Client: The target is thiamine biosynthesis protein ThiS: MEILLNGEIYKIPENYALSDLIMRLNLQEKRIAVEINEDIIPRSQYIHRCLQSGDKVEIVHAIGGGSN

The starting nanobody, numbered sequentially, is: EVQLVESGGGLVQPGGSLRLSCAASGFTISSYTMAWFRQAPGKEREFVAESLITGRTFYGASVVGRFTMSRDDSKNTVYLQMNSLRAEDTAVYYCAADRHTLYSPSIEYWGQGTLVTVSS

Structure prediction before any mutation:
């Protein structure tokens, strides 16, 4: 199935949870913020949020201008 | 040097079973997403299965319920158990490994492929 990941089409298997996507992208140990369809998803909910075809997923790294 | 070497392909009758192996060298599979893809002549390469480092496995819609992917970290090898084979499963099957830290779509490593033919 397909989602929009940071504005680009990204193919994922059926039944992926958000935690699976984060693991696949090797972001599990990164400081990130995630929105799905303009709703912020807390990290505690990643394993509970099942991705759906057409979901708009935005991932933002917490590496700010004041960090190295 | 990194290598992925598939084996176990061959000729099998419809309804039959076959087990593919992919031996990895030059890296440790325990920290990689491992996957199987297949390509039939004249068609685009198709996702078959993947195994995340968490142990979760996922399958393409055309094979779910018939194929099972597994890992053996002690042998640095992944397997694809294919049951209830059909003529449309005929393809070259490729092992793949990937450990991207960004949103790159590219697969990092590919095997050479092993041919599976399902024919009566």
């Amino acid at each position: 199935m397909e989602i929009l990941l940071n504005g680009e089409i990204y193919k994922i298997p059926e039944n992926y949870a958000l935690s699976d996507l984060i693991m696949r992208l090797n972001l599990q140990e990164k400081r990130i913020a995630v929105e799905i369809n303009e709703d912020i998803i807390p990290r505690s909910q990643y394993i509970h949020r099942c991705l759906q075809s057409g979901d708009k997923v935005e991932i933002v790294h917490a590496i700010g201008g004041g960090s190295n | 040097e990194v290598q992925l070497v598939e084996s176990g392909g061959g000729l099998v009758q419809p309804g039959g079973s076959l087990r593919l192996s992919c031996a990895a060298s030059g890296f440790t599979i325990s920290s990689y997403t491992m996957a199987w893809f297949r390509q039939a002549p004249g068609k685009e390469r198709e996702f078959v299965a993947e195994s995340l480092i968490t142990g979760r496995t996922f399958y393409g819609a055309s094979v779910v319920g018939r194929f099972t992917m597994s890992r053996d970290d002690s042998k640095n090898t992944v397997y694809l158990q294919m049951n209830s084979l059909r003529a449309e499963d005929t393809a070259v099957y490729y092992c793949a490994a990937d450990r991207h830290t960004l949103y790159s779509p590219s697969i990092e490593y590919w095997g050479q492929g092993t041919l599976v033919t399902v024919s009566s």

Consultant: Nothing here is assayed; every structure and effect on binding is a model's prediction.

Client: The first round is p.Arg56Gln. The binder's Arg56, in CDR2, forms a salt bridge with the target's Asp20. Would you expect the swap to loosen the hold?

Consultant: Yes, the predicted hold loosens, and no reliable pose emerges. Glutamine can hydrogen-bond but lacks the charge that probably matters here.

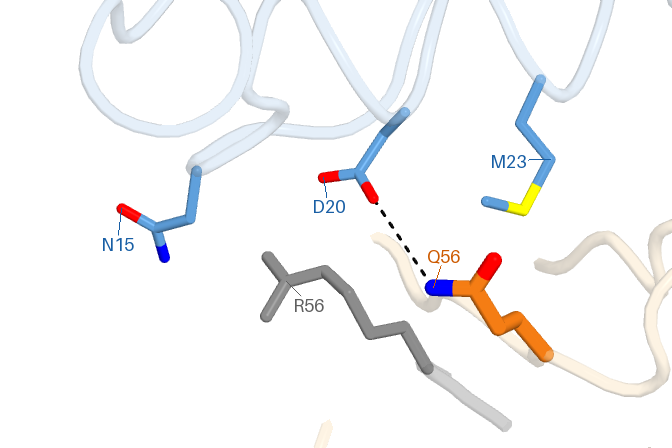
p.Arg56Gln near target Asp20, with the old side chain grey, the new one orange and target residues blue. Each close-up shows one of several predicted models, with close polar atoms joined by dashes; the text goes by what most predictions agree on, which may be fewer bonds.

Client: Comment on whether p.Glu50Arg/p.Thr101Tyr favours binding. In CDR2, Glu50 touches target Pro13, hydrogen-bonds to Tyr16 and pairs with Arg24; in CDR3, Thr101 grazes target Leu25 and Asn26.

Consultant: It is predicted to disfavour binding, leaving the pose uncertain. Arginine facing Arg24 could repel, but neither swap is tested alone.

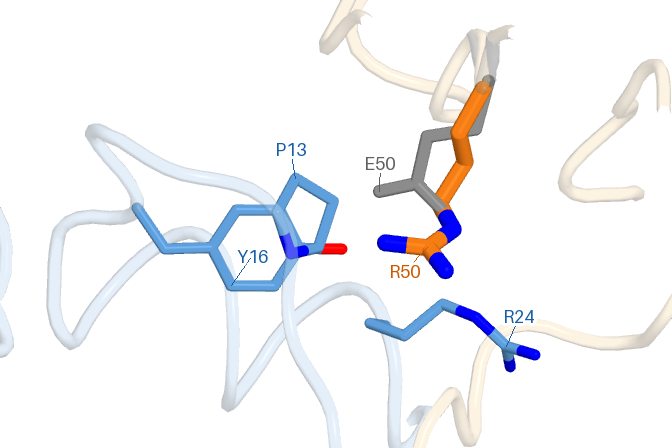
p.Glu50Arg overlaid on the earlier pose, near target Tyr16 and Arg24.

Client: CDR2's Phe58 lies against target Pro13, Asn15, Tyr16 and Asp20. Does p.Phe58Tyr bind more tightly than the parent sequence, our best so far?

Consultant: No, modelled binding is weaker, with no dependable placement. Perhaps this snug site cannot accommodate the added hydroxyl.

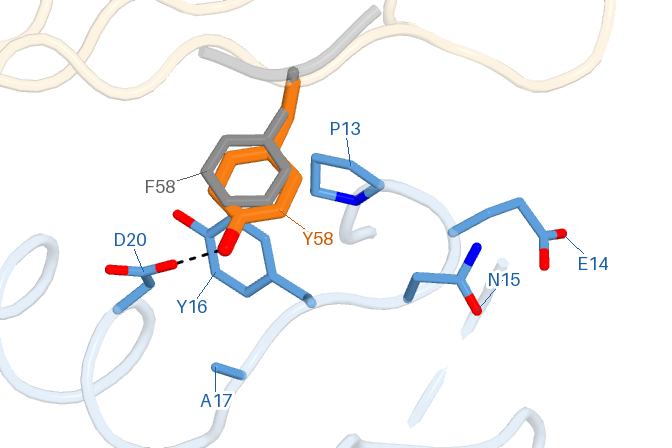
p.Phe58Tyr among target Pro13, Asn15, Tyr16 and Asp20.

Client: CDR2's Ile53 rests on target Met23. Would p.Ile53Arg loosen the hold?

Consultant: No, the predicted hold is about the same, so the parent sequence stays. Arginine keeps the Met23 contact and hydrogen-bonds to target Asn26 and Gln28. Gains and losses elsewhere may cancel: binder Leu102 reaches target Leu5, for instance, while binder Thr33 and Asp98 stop packing against Arg24.

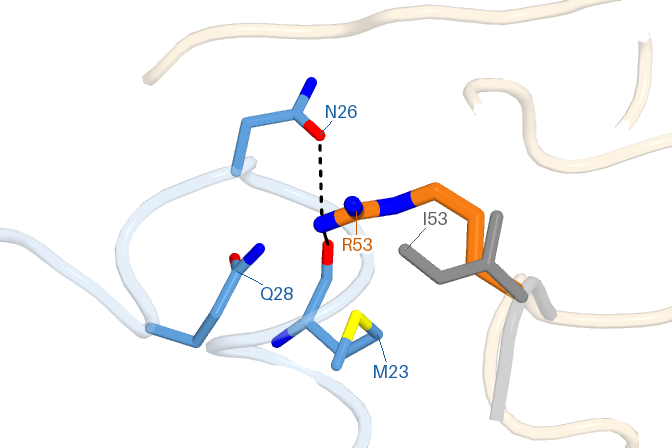
p.Ile53Arg beside target Met23, Asn26 and Gln28.

Client: Does p.Thr33Gly favour or disfavour binding? This CDR1 threonine touches target Arg24.

Consultant: It disfavours predicted binding, and the pose is unresolved. That contact disappears harmlessly in the previous round, so glycine's flexibility may be the greater problem.

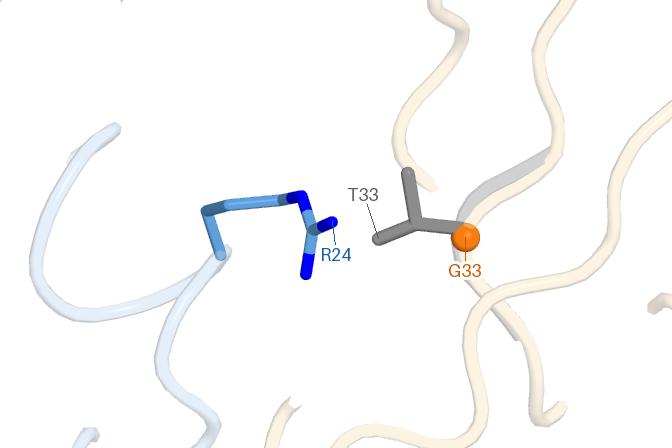
p.Thr33Gly overlaid on the earlier pose, near target Arg24.

Client: Back at the bridge to target Asp20, does p.Arg56Lys bind more tightly than the parent sequence?

Consultant: No, computed binding is essentially unchanged, and arginine stays. Lysine keeps both the packing and the salt bridge, suggesting either positive side chain serves.

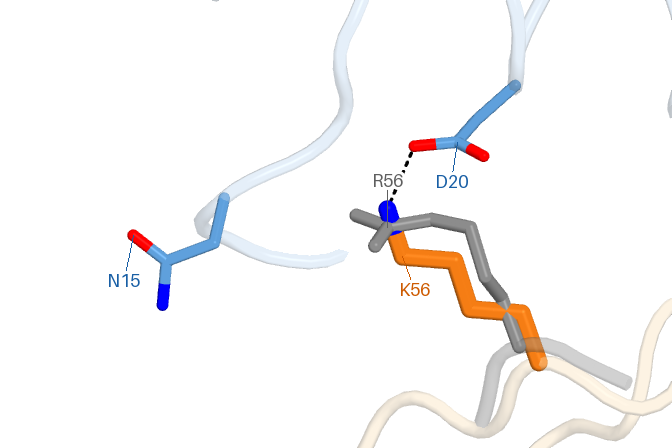
p.Arg56Lys near target Asn15 and Asp20.

Client: Would p.Arg56Tyr, at that same Asp20 contact, loosen the hold?

Consultant: Yes, it loosens in the model, with no trustworthy pose. An aromatic ring apparently cannot replace the charge.

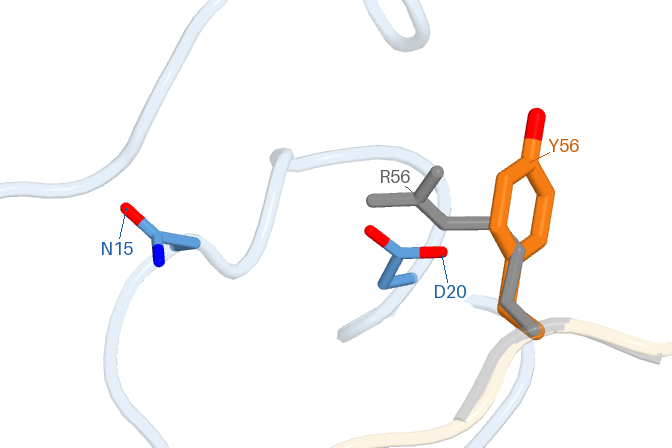
p.Arg56Tyr overlaid on the earlier pose, near target Asp20.

Client: Comment on p.Thr33Glu/p.Arg56Ala, which replaces residues touching target Arg24 and Asp20, respectively.

Consultant: It is expected to disfavour binding, and the placement is uncertain. Losing the positive charge fits the other results at 56, though Glu33 may contribute.

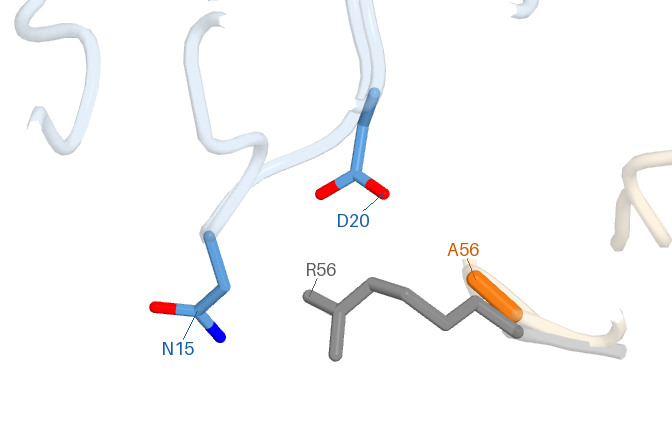
p.Arg56Ala overlaid on the earlier pose, near target Asp20.

Client: CDR3's Tyr103 contacts target Asn6, Leu27 and Ile59. Does p.Tyr103Asp bind more tightly?

Consultant: No, predicted binding is much the same, so tyrosine stays. Aspartate forms a salt bridge with target Lys30, while binder Leu102 takes over Leu27 and Ile59, plausibly compensating for the missing ring.

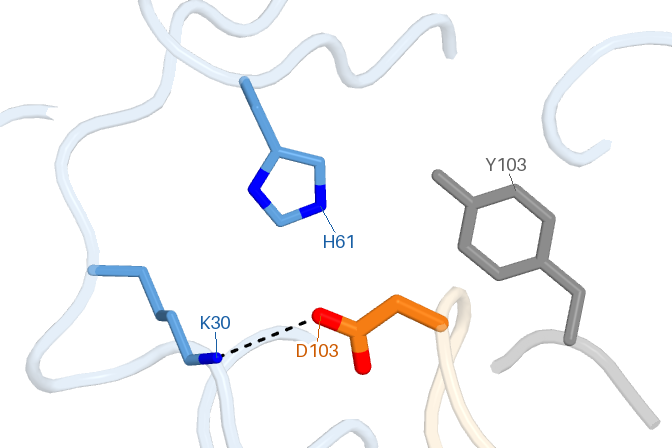
p.Tyr103Asp near target Lys30 and His61, with the old binder overlaid on the new pose.

Client: Thr101 only brushes target Leu25 and Asn26. Would you expect p.Thr101Ile to loosen the hold?

Consultant: Yes, the computed hold loosens, without a clear pose. Such slight contacts don't explain it; the loop may prefer a small polar residue.

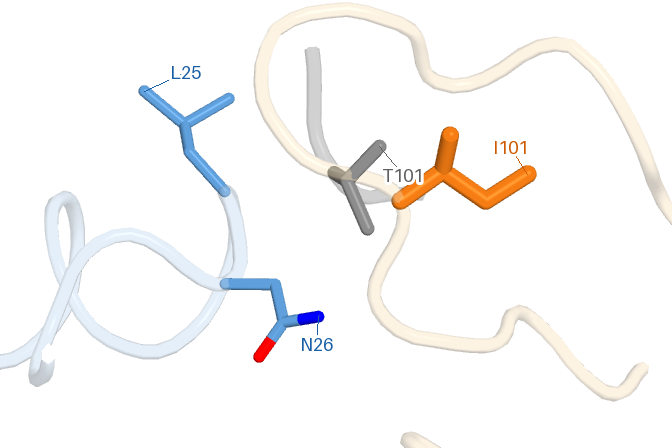
p.Thr101Ile overlaid on the earlier pose, near target Leu25 and Asn26.

Client: CDR2's Thr54 sits against target Met23. Does p.Thr54Ser favour binding?

Consultant: It favours predicted binding and joins the parent sequence. Serine still touches Met23. Binder Leu102 gains target Leu5, while Tyr103 leaves Asn6, Leu27 and Ile59. Dropping a methyl may let the binder settle differently, but the contacts offer no clear explanation.

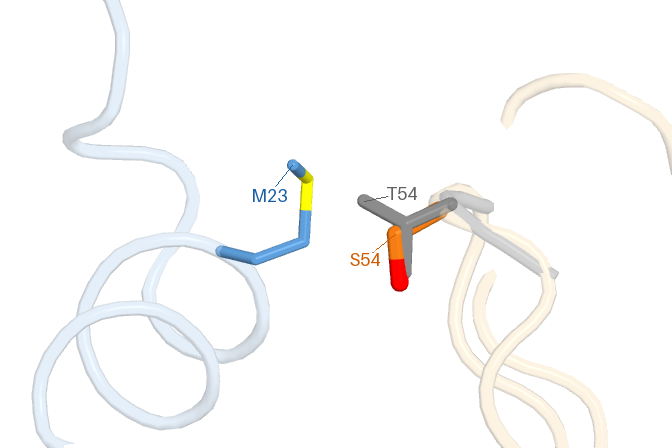
p.Thr54Ser beside target Met23.

Client: Glu50 still bonds with target Tyr16 and Arg24. Does p.Glu50Phe bind more tightly than the new parent sequence?

Consultant: No, modelled binding is weaker and the pose unreliable. Phenylalanine can make neither the hydrogen bond nor the salt bridge, which suggests the carboxylate matters.

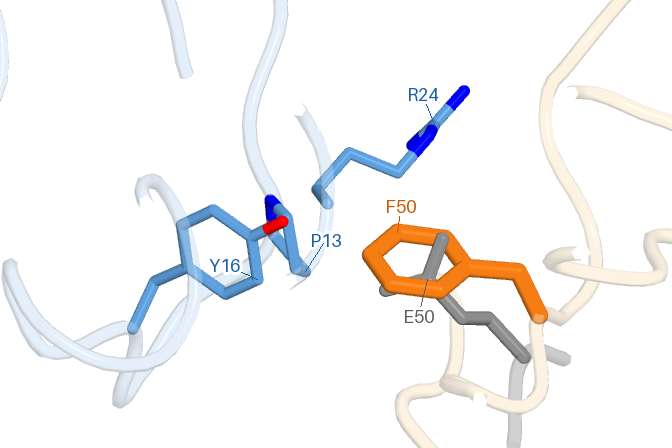
p.Glu50Phe near target Pro13, Tyr16 and Arg24.

Client: CDR3's Asp98 also forms a salt bridge with target Arg24. Would p.Asp98Ile loosen the hold?

Consultant: No, it tightens the predicted hold and is carried forward. Isoleucine makes no lasting target contact, and binder Glu50 loses its packing against Tyr16, so contacts don't explain the gain. The second bridge to Arg24 seems dispensable.

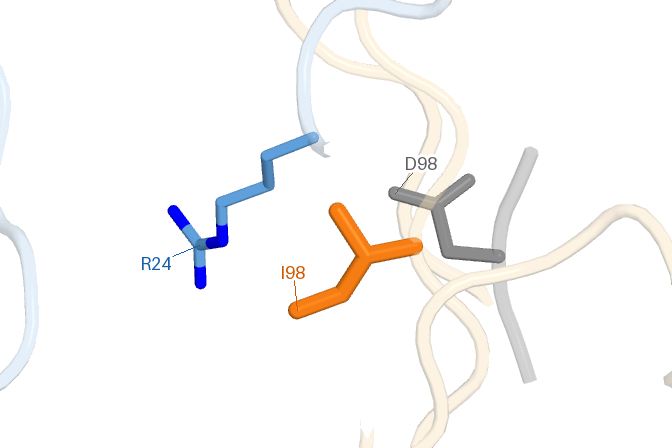
p.Asp98Ile near target Arg24.

Client: Comment on p.Leu52Phe/p.Leu102Phe. CDR2's Leu52 nestles against target Tyr16, Asp20 and Arg24, and CDR3's Leu102 meets target Ile59.

Consultant: It strongly disfavours computed binding, with no credible pose. Either ring could crowd its site; the pair doesn't reveal which.

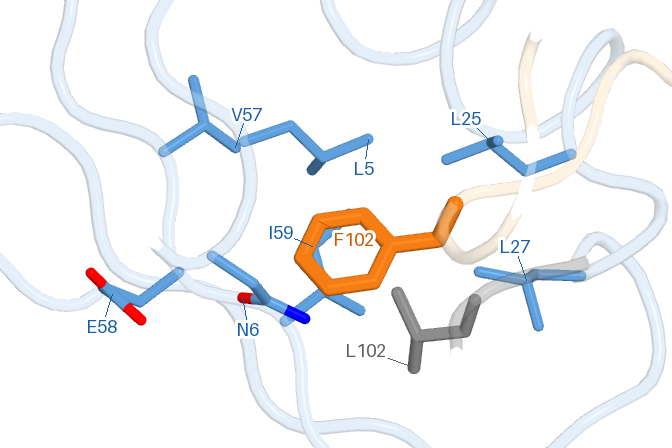
p.Leu102Phe overlaid on the earlier pose, near target Leu5, Leu27 and Ile59.

Client: With Leu52 in that same Tyr16, Asp20 and Arg24 niche, does p.Leu52Glu bind more tightly?

Consultant: No, predicted binding is far weaker, and the placement is unresolved. Although Arg24 might welcome an acid, glutamate probably sacrifices hydrophobic packing and buries a like charge beside Asp20.

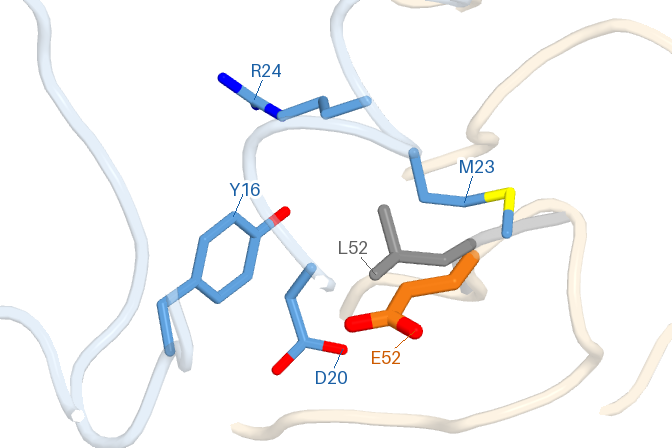
p.Leu52Glu overlaid on the earlier pose, among target Tyr16, Asp20, Met23 and Arg24.

Client: In CDR3, Arg99 skims target Asn26, while His100 hydrogen-bonds to target Tyr10 and touches Arg24. Would p.Arg99Tyr/p.His100Tyr loosen the hold?

Consultant: No, the modelled hold tightens greatly, and both swaps enter the parent sequence. Tyr99 lies against Asn26. Tyr100 gives up the Tyr10 bond but covers Arg24 and Leu25, with a backbone hydrogen bond to Asn26. Broader packing may be responsible, though neither swap can be credited alone.

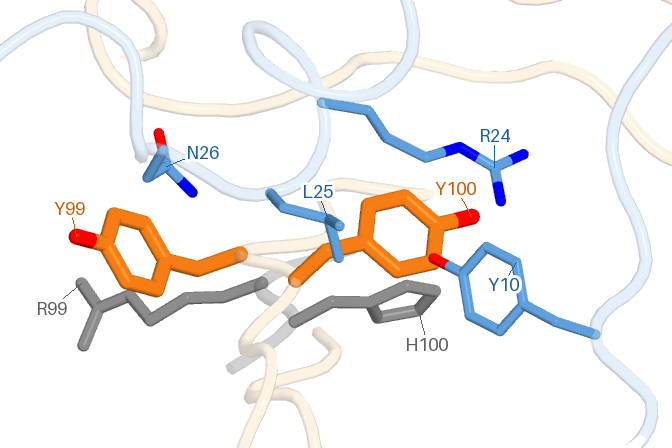
p.Arg99Tyr/p.His100Tyr near target Tyr10, Arg24, Leu25 and Asn26.

Client: Ile53 still rests on target Met23. Does p.Ile53Val favour or disfavour binding?

Consultant: It is predicted to do neither, so isoleucine stays. Valine keeps the Met23 contact, suggesting the extra carbon adds little.

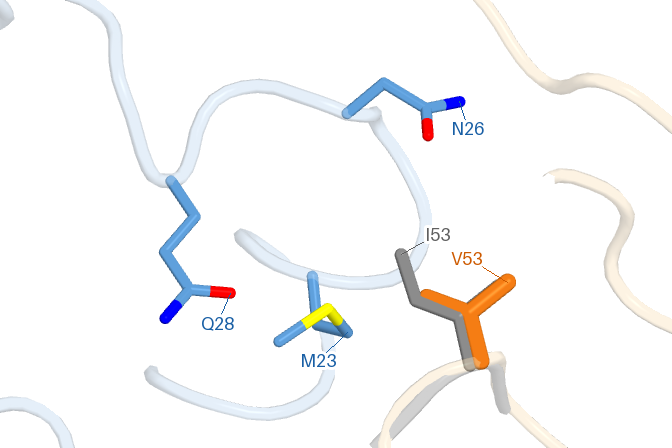
p.Ile53Val near target Met23, Asn26 and Gln28.

Client: Which design is best overall?

Consultant: The one carrying p.Thr54Ser/p.Asp98Ile/p.Arg99Tyr/p.His100Tyr. It is predicted to bind far better than the start, with moderate confidence in its interface.

Its sequence is: EVQLVESGGGLVQPGGSLRLSCAASGFTISSYTMAWFRQAPGKEREFVAESLISGRTFYGASVVGRFTMSRDDSKNTVYLQMNSLRAEDTAVYYCAAIYYTLYSPSIEYWGQGTLVTVSS

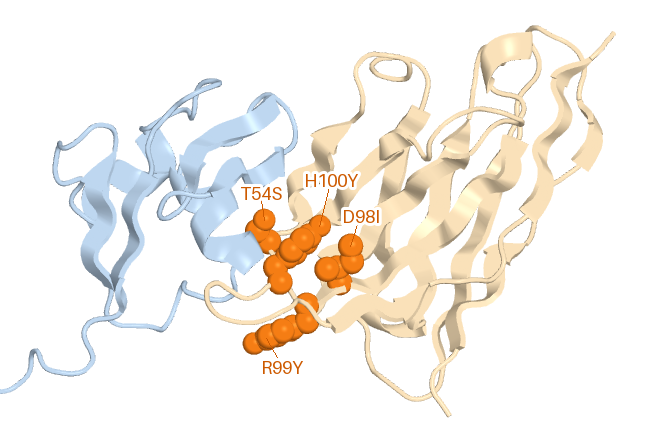
The final complex, with the target pale blue, the binder pale orange and changed side chains as orange spheres.

Client: What does this target want from a binder?

Consultant: The predictions favour a CDR2 that complements the target's Asp20 and Arg24: arginine or lysine at binder position 56, glutamate at 50, and leucine at 52 packed against both. Binder Phe58 covers the neighbouring Pro13 and Tyr16. At target Met23, serine is preferred to threonine at 54, while 53 tolerates isoleucine, valine or arginine.

In CDR3, they favour isoleucine over aspartate at 98 and tyrosines together at 99 and 100, along target Arg24 to Asn26. Binder Leu102 covers target Leu5 and Ile59, while position 103 appears more forgiving.

They argue against removing the charge at 50 or 56, placing an acid at 52, adding a hydroxyl at 58, enlarging both leucines at 52 and 102, or using glycine at 33 or isoleucine at 101.